Side-chain substitutions in a nanobody against a bacterial alkylated DNA repair protein

The target was an alkylated DNA repair protein from bacteria: MIEPEVTICPDYFSPQAATELYIKLRDRIEWDERISARKTACFGLPYNYSGLTYDVTPMHPILTPICDRLQQTLGFEPNSCLINYYQDGRDKMGFHSDEIDNLEDGTQIIIISLGTERKLSFRSKADYSQRLQYLLPHGSLMYMSQKTQEFWSHAIKRANVMDGRISLTFRRIVPE

The starting nanobody, numbered sequentially along its chain like the target, was: EVQLVESGGGLVQAGGSLRLSCVASGIDLGKSFNAWYRQPPGNERDWVATIYQDQTFYADSVKGRFTVSRDNAKNTLYLQMNSLEPEDTATYYCWDNRDDIWGQGTLVTVSS

A model of the two together, with the target as the first chain:
Amino acid sequence: MIEPEVTICPDYFSPQAATELYIKLRDRIEWDERISARKTACFGLPYNYSGLTYDVTPMHPILTPICDRLQQTLGFEPNSCLINYYQDGRDKMGFHSDEIDNLEDGTQIIIISLGTERKLSFRSKADYSQRLQYLLPHGSLMYMSQKTQEFWSHAIKRANVMDGRISLTFRRIVPE
Amino acid sequence: EVQLVESGGGLVQAGGSLRLSCVASGIDLGKSFNAWYRQPPGNERDWVATIYQDQTFYADSVKGRFTVSRDNAKNTLYLQMNSLEPEDTATYYCWDNRDDIWGQGTLVTVSS
């Protein structure tokens, strides 16, 4: 795979709608702060979650309208959302690939980005010198193929920015 | 005044084909996601197909039979429907994400 299979709609939400959503999430989400690199929260079925039958967190009311809009756009309703909150440019996410074994066939991994623009860095698993970066602006939607995770790792590196970013990673997980 | 106008619906026998058109005015279709939906009689509106740039997505029930396309010069969204079945009977709507607008719909009736 020469490049990650990704598509970006830079203005999926209007700037006003994106800002309202950012503020609601920043202020209303009960963040997990145990990781120094960023704040997190998870709703719905965890994508790393197998063997659990009862530890499903309900989709947050702020996220439900977004799931509905994504279904309207792409034809599948997400049932899992991992939220990452980067308070400033010092907050980061190291190189990794998403697990895909539990994902419904034919669905995409979707990233909604809110707040300050950050770069999503991709690195080839076969050759660490092969790298690409994608800008993730305020209100953008990125969707990427599940196959991309087999060949590429991705990261949010430190940046020289003072403002925060929230990412919403949506998936459709097949319950076990 | 922003409008989406569907056309090309009608009565067709099972196994037949139709091509639907959705002409936009007051907006540019190619700037965001565009989709086709359908509403079978007495049922809710169901997603059919989505197009964005060179990417297309289809409901399982229409894969291999329907093709969504867009002509940016004509500001027109198309749905080519082949191998039609009675279950495809519905009012078909086009949708634009940027402005969150729907067309008025065009009725497709597939006779057995």
């Amino acid at each position: 795979m020469i490049e990650p299979e990704v598509t970006i709609c830079p203005d999926y939400f209007s700037p006003q709608a994106a800002t309202e959503l950012y503020i609601k999430l920043r202020d209303r989400i009960e963040w997990d702060e145990r990781i120094s690199a960023r704040k997190t929260a998870c709703f719905g079925l965890p994508y790393n979650y197998s063997g659990l039958t009862y530890d499903v967190t309900p989709m947050h009311p702020i996220l439900t309208p977004i799931c509905d809009r994504l279904q309207q756009t792409l034809g599948f309703e997400p049932n899992s959302c991992l939220i990452n909150y980067y308070q400033d440019g010092r907050d980061k996410m190291g190189f990794h690939s998403d697990e895909i074994d539990n994902l419904e066939d034919g669905t995409q991994i979707i990233i909604i980005s809110l707040g300050t623009e950050r770069k999503l860095s991709f690195r080839s698993k076969a050759d660490y010198s092969q790298r690409l970066q994608y800008l993730l602006p305020h209100g953008s939607l990125m969707y990427m193929s599940q196959k991309t995770q087999e060949f590429w790792s991705h990261a949010i590196k430190r940046a020289n920015v003072m403002d925060g970013r929230i990412s919403l990673t949506f998936r459709r997980i097949v319950p076990e | 005044e922003v409008q989406l106008v569907e056309s090309g619906g009608g009565l067709v026998q099972a196994g037949g084909s139709l091509r639907l058109s959705c002409v936009a005015s007051g907006i540019d279709l190619g700037k965001s996601f565009n989709a086709w939906y359908r509403q079978p009689p007495g049922n809710e509106r169901d997603w059919v197909a989505t197009i964005y740039q060179d990417q297309t997505f289809y409901a399982d029930s229409v894969k291999g039979r329907f093709t969504v396309s867009r002509d940016n010069a004509k500001n027109t969204l198309y749905l080519q429907m082949n191998s039609l079945e009675p279950e495809d009977t519905a009012t078909y709507y086009c949708w634009d994400n940027r402005d969150d607008i729907w067309g008025q719909g065009t009725l497709v009736t597939v006779s057995s």

All structures and binding effects here came from computation rather than measurement.

The first candidate carried W95Q in the binder's CDR3, where the tryptophan lay against target R69, Q72 and T73. Should W95Q be made, the prediction ran, recognition of the target would deteriorate sharply. No reliable bound arrangement emerged, so the starting design remained the running best. Glutamine probably could not replace the broad ring that covered this target helix.

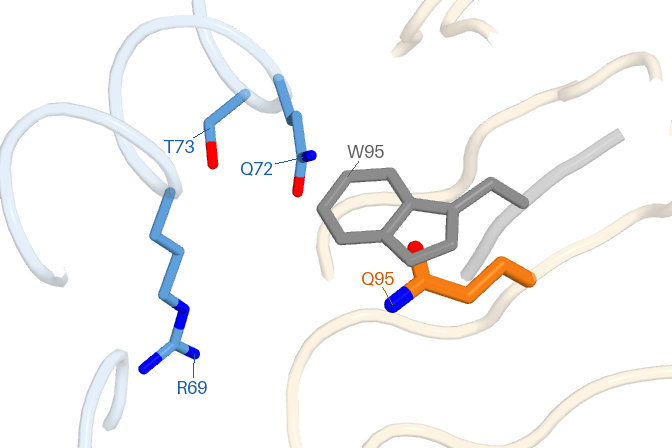
W95Q is shown near target R69, Q72 and T73, with the old side chain gray, the new one orange and the target's residues blue. In every panel, a dashed line is a polar contact in that particular model; the discussion ignores those that don't recur across predictions.

F33Y altered a CDR1 phenylalanine that nestled among target C9, Y12, T73 and Y143. The substitution was predicted to be very unfavorable for binding. The model could not place this candidate with confidence. Tyrosine adds only a hydroxyl, which suggested a snug site with neither room nor a partner for a polar tip.

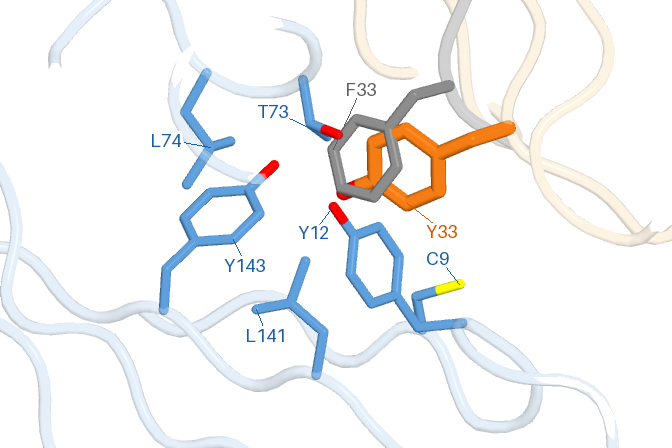
F33Y is shown with target C9, Y12, T73 and Y143.

Q55S shortened a CDR2 glutamine that only grazed target T7 and Y143. Upon Q55S, the modelled complex formed about as readily. Serine made a hydrogen bond to target Y143, but such a bond may merely replace one to water. The running best kept Q55.

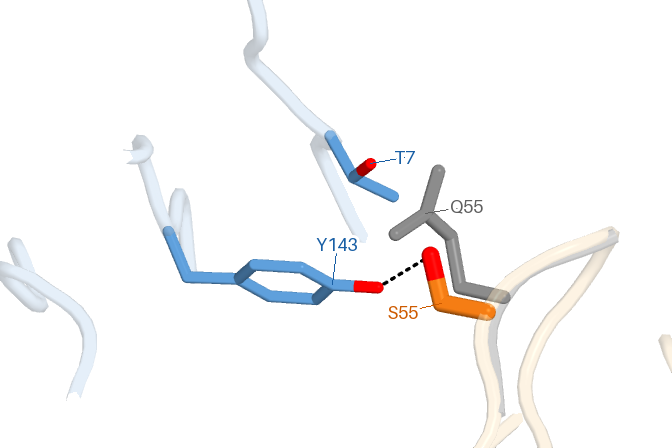
Q55S is shown with target T7 and Y143.

Q53G removed a CDR2 side chain that brushed target T7 and I8. As long as Q53G was included, the binder was expected to fall far behind the running best. Its placement became uncertain, which the loss of such faint contacts did not explain. Glycine may have made the loop too flexible.

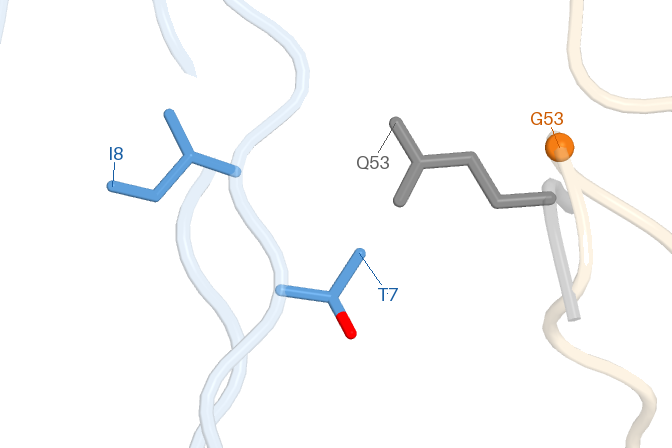
Q53G is shown with target T7 and I8.

N97H replaced a CDR3 asparagine that rested on target Y12 and hydrogen-bonded to target R69, both through its own backbone and by a further bond. With this substitution, predicted recognition improved greatly. Histidine packed against both residues, retained hydrogen bonding to R69 and gained a bond to the backbone of Y12, although binder Y52 lost its bond to the backbone of target I8. A flat ring with polar nitrogens seemed to suit a site offering both packing and hydrogen bonds. This candidate became the running best.

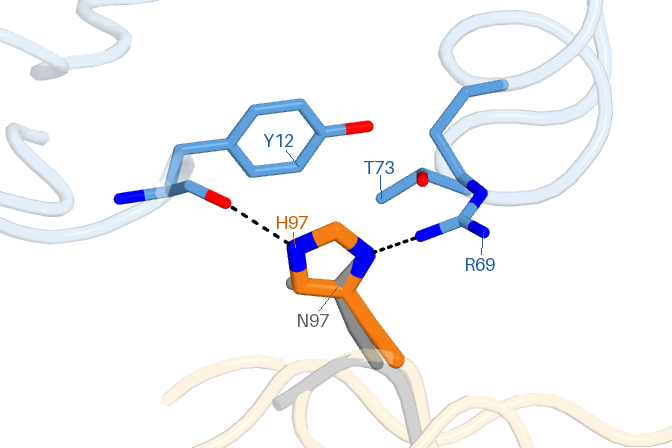
N97H is shown with target Y12, R69 and T73.

Y52D changed a CDR2 tyrosine that lay on target T7 and C9. It was computed to be highly unfavorable for binding. No dependable complex was found. Aspartate removed the ring and brought a charge toward an uncharged strand, where shedding its water would probably be costly.

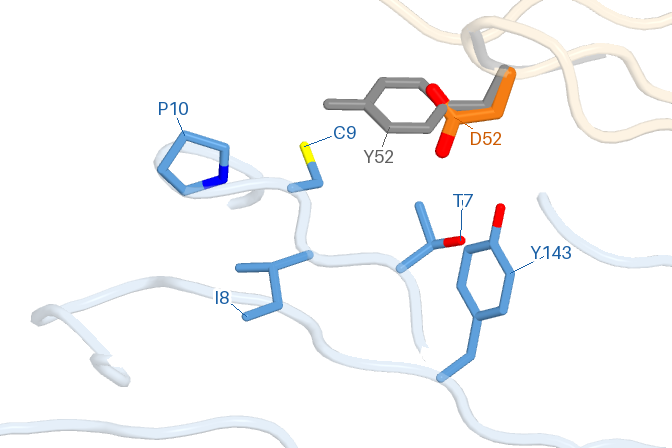
Y52D is shown laid onto the earlier design's pose, with target T7, I8, C9 and Y143.

Y52W put a larger ring in place of the same tyrosine on target T7 and C9. Upon Y52W, the complex was predicted to form far less readily. Tryptophan kept both contacts and also reached target I8, L74, L141 and Y143. Elsewhere, binder W47 gained target Q72 and T73, and binder Q53 settled on T7, while binder F33, F57 and W95 lost target Y143, Q108 and R69, respectively. The interface had apparently shifted, and touching more residues did not mean fitting better.

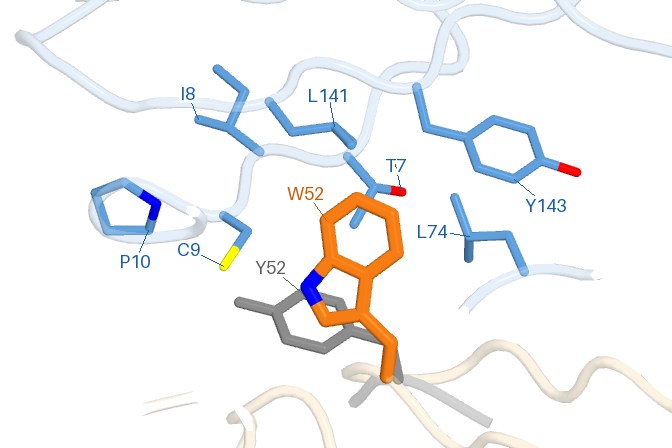
Y52W is shown with target T7, I8, C9, L74, L141 and Y143.

H97G stripped away the histidine that packed against and hydrogen-bonded to target Y12 and R69. With glycine there, the binder was expected to underperform the running best by a wide margin. The model gave no trustworthy placement, plausibly because no side chain remained to bridge those residues.

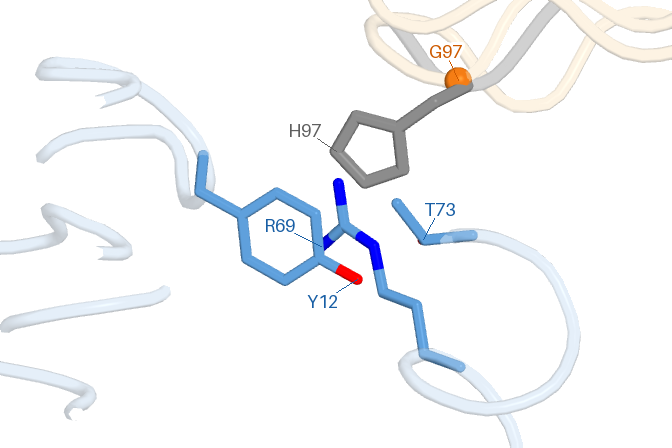
H97G is shown with target Y12, R69 and T73.

F33Y was next made in the H97 background, where the phenylalanine touched target C9, Y12, T73, L74 and Y143. Predicted recognition deteriorated severely. Once more the bound arrangement was unresolved, suggesting that the improved CDR3 could not compensate for a hydroxyl at this site.

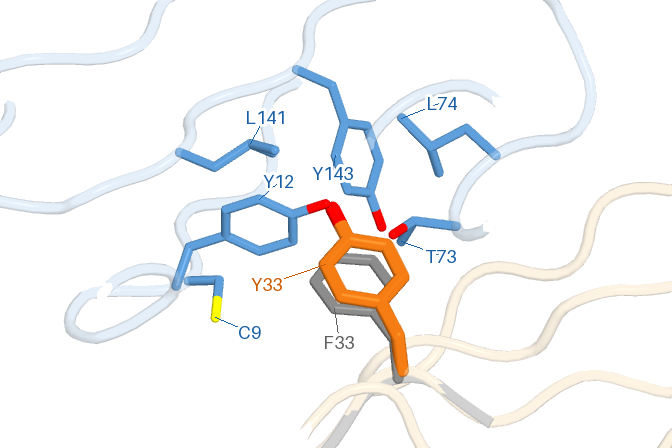
F33Y is shown laid onto the earlier design's pose, with target C9, Y12, T73, L74 and Y143.

H97L exchanged the histidine bridging target Y12 and R69 for a nonpolar side chain of similar size. The calculation rated it strongly unfavorable for binding. No convincing complex resulted. Bulk alone seemed insufficient, since leucine is not flat and its side chain cannot form hydrogen bonds.

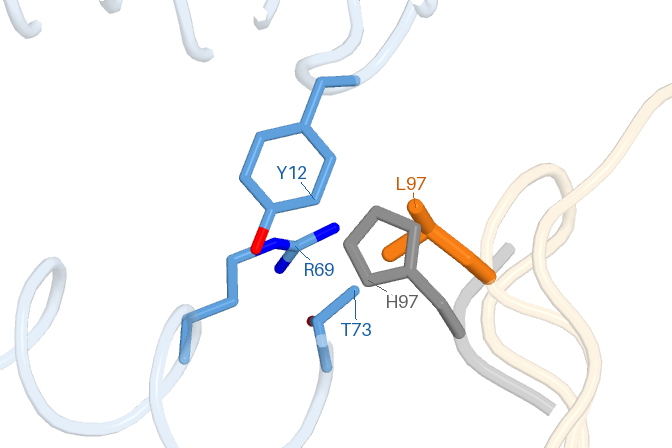
H97L is shown with target Y12, R69 and T73.

Y52L made the residue on target T7 and C9 aliphatic. Upon this substitution, the modelled complex formed much less readily. Leucine still touched both residues, but the other binder residues gained and lost the same contacts as with Y52W. Since a smaller and a larger side chain produced the same shift, tyrosine's particular shape, or perhaps its hydroxyl, probably helped seat the binder.

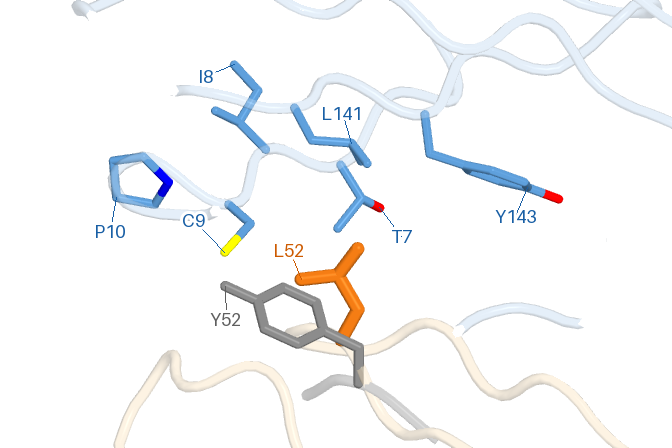
Y52L is shown with target T7, C9 and Y143.

F57L replaced a CDR2 phenylalanine that contacted target L74, Q108 and Y143. As long as F57L was included, the binder was predicted to outbind the running best. Leucine kept only Y143, and binder T50 lost its packing on target T73 while retaining a hydrogen bond there. These losses did not explain the gain, though a smaller side chain may have eased crowding. The running best now carried N97H+F57L.

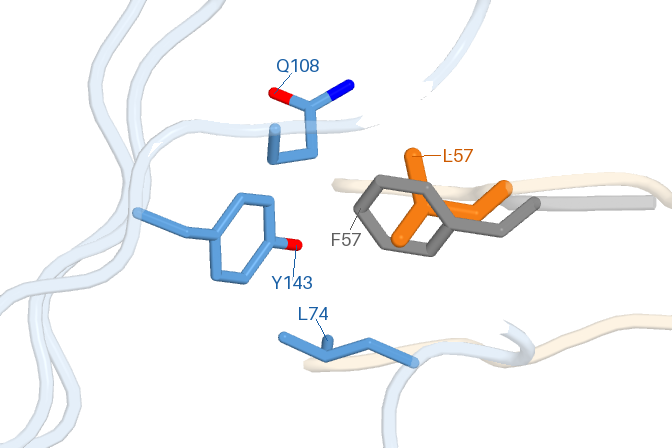
F57L is shown with target L74, Q108 and Y143.

F33L removed the aromatic ring set among target C9, Y12, T73 and Y143. Recognition of the target was predicted to deteriorate greatly. Leucine reached only Y12 and T73, while binder L57 picked up target Q108. Although nonpolar, leucine was probably too small to span the site to C9 and Y143.

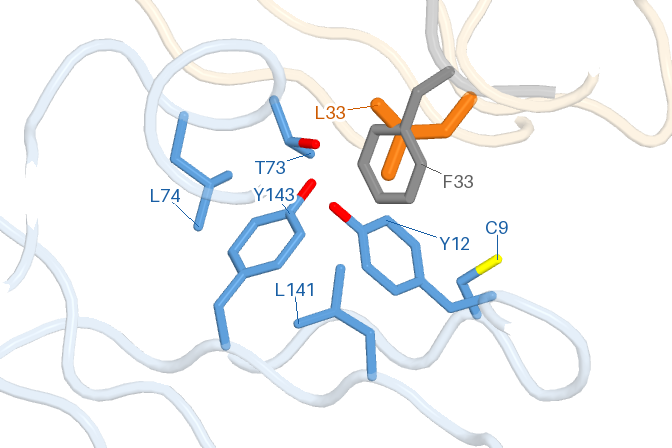
F33L is shown with target C9, Y12, T73 and Y143.

F33H offered a smaller, polar ring in place of the phenylalanine touching those same four target residues. In the model it was very unfavorable for binding. The candidate could not be positioned reliably. Taken with tyrosine and leucine, this suggested that the site needed both phenylalanine's dimensions and its lack of polar atoms.

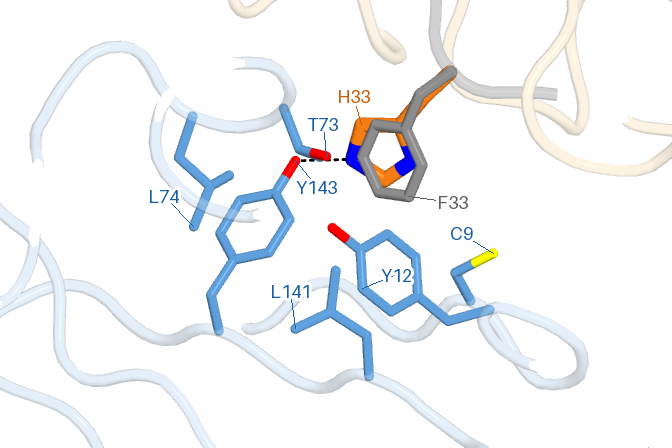
F33H is shown with target C9, Y12, T73 and Y143.

T50I altered a CDR2 threonine that hydrogen-bonded to the backbone of target T73. Upon T50I, the complex was expected to form far less readily. No well-defined arrangement appeared. Isoleucine is branched like threonine but larger and without a hydroxyl, so it probably crowded the target backbone and left it without a partner.

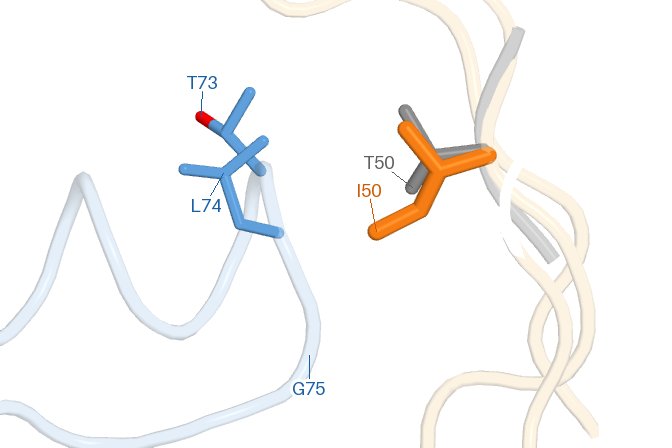
T50I is shown laid onto the earlier design's pose, with target T73, L74 and G75.

H97N returned the original asparagine in place of the histidine that engaged target Y12 and R69, now alongside L57. With H97N included, the binder was predicted to underperform the running best. Asparagine recovered its original contacts but lacked the bond to the Y12 backbone and the packing on R69. Histidine's advantage therefore held with either residue at position 57, and H97 stayed.

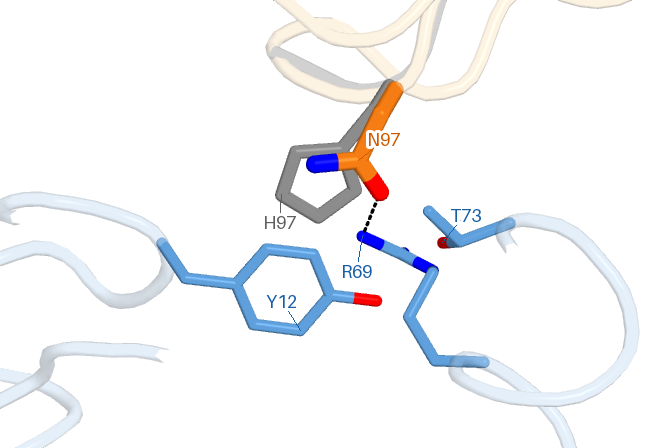
H97N is shown with target Y12, R69 and T73.

The best design overall carried N97H+F57L and was predicted to bind far better than the start, with a confidently modelled interface: EVQLVESGGGLVQAGGSLRLSCVASGIDLGKSFNAWYRQPPGNERDWVATIYQDQTLYADSVKGRFTVSRDNAKNTLYLQMNSLEPEDTATYYCWDHRDDIWGQGTLVTVSS

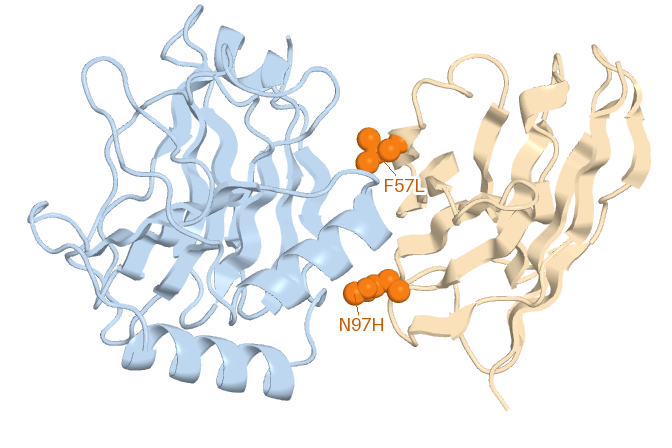
The whole final complex is shown with the target pale blue, the binder pale orange and the side chains that differ from the start as orange spheres.

The predictions favored a binder that covered the target's T7–C9 strand, Y12, Y143 and the helix bearing R69, Q72 and T73 with closely fitted side chains. On the binder, that meant phenylalanine's nonpolar ring at 33, tyrosine at 52, tryptophan's broad face at 95, a small hydrogen-bonding residue at 50, and histidine's polar ring at 97. Leucine was preferred to phenylalanine at 57, and position 55 accepted glutamine or serine.

Other contacts in the final model were never varied, so their value remained untested. They included binder Y37 and W102 on target Q72, binder W47 on target L74 and G75, and salt bridges from binder R98 to target D11 and from binder D100 to target R69.

The predictions argued against added polarity or reduced size at 33, aspartate, leucine or tryptophan at 52, glutamine at 95, glycine at 53 or 97, and aliphatic replacements for the hydrogen-bonding residues at 50 and 97. Throughout, they favored suitable shape and chemistry over simply adding contacts.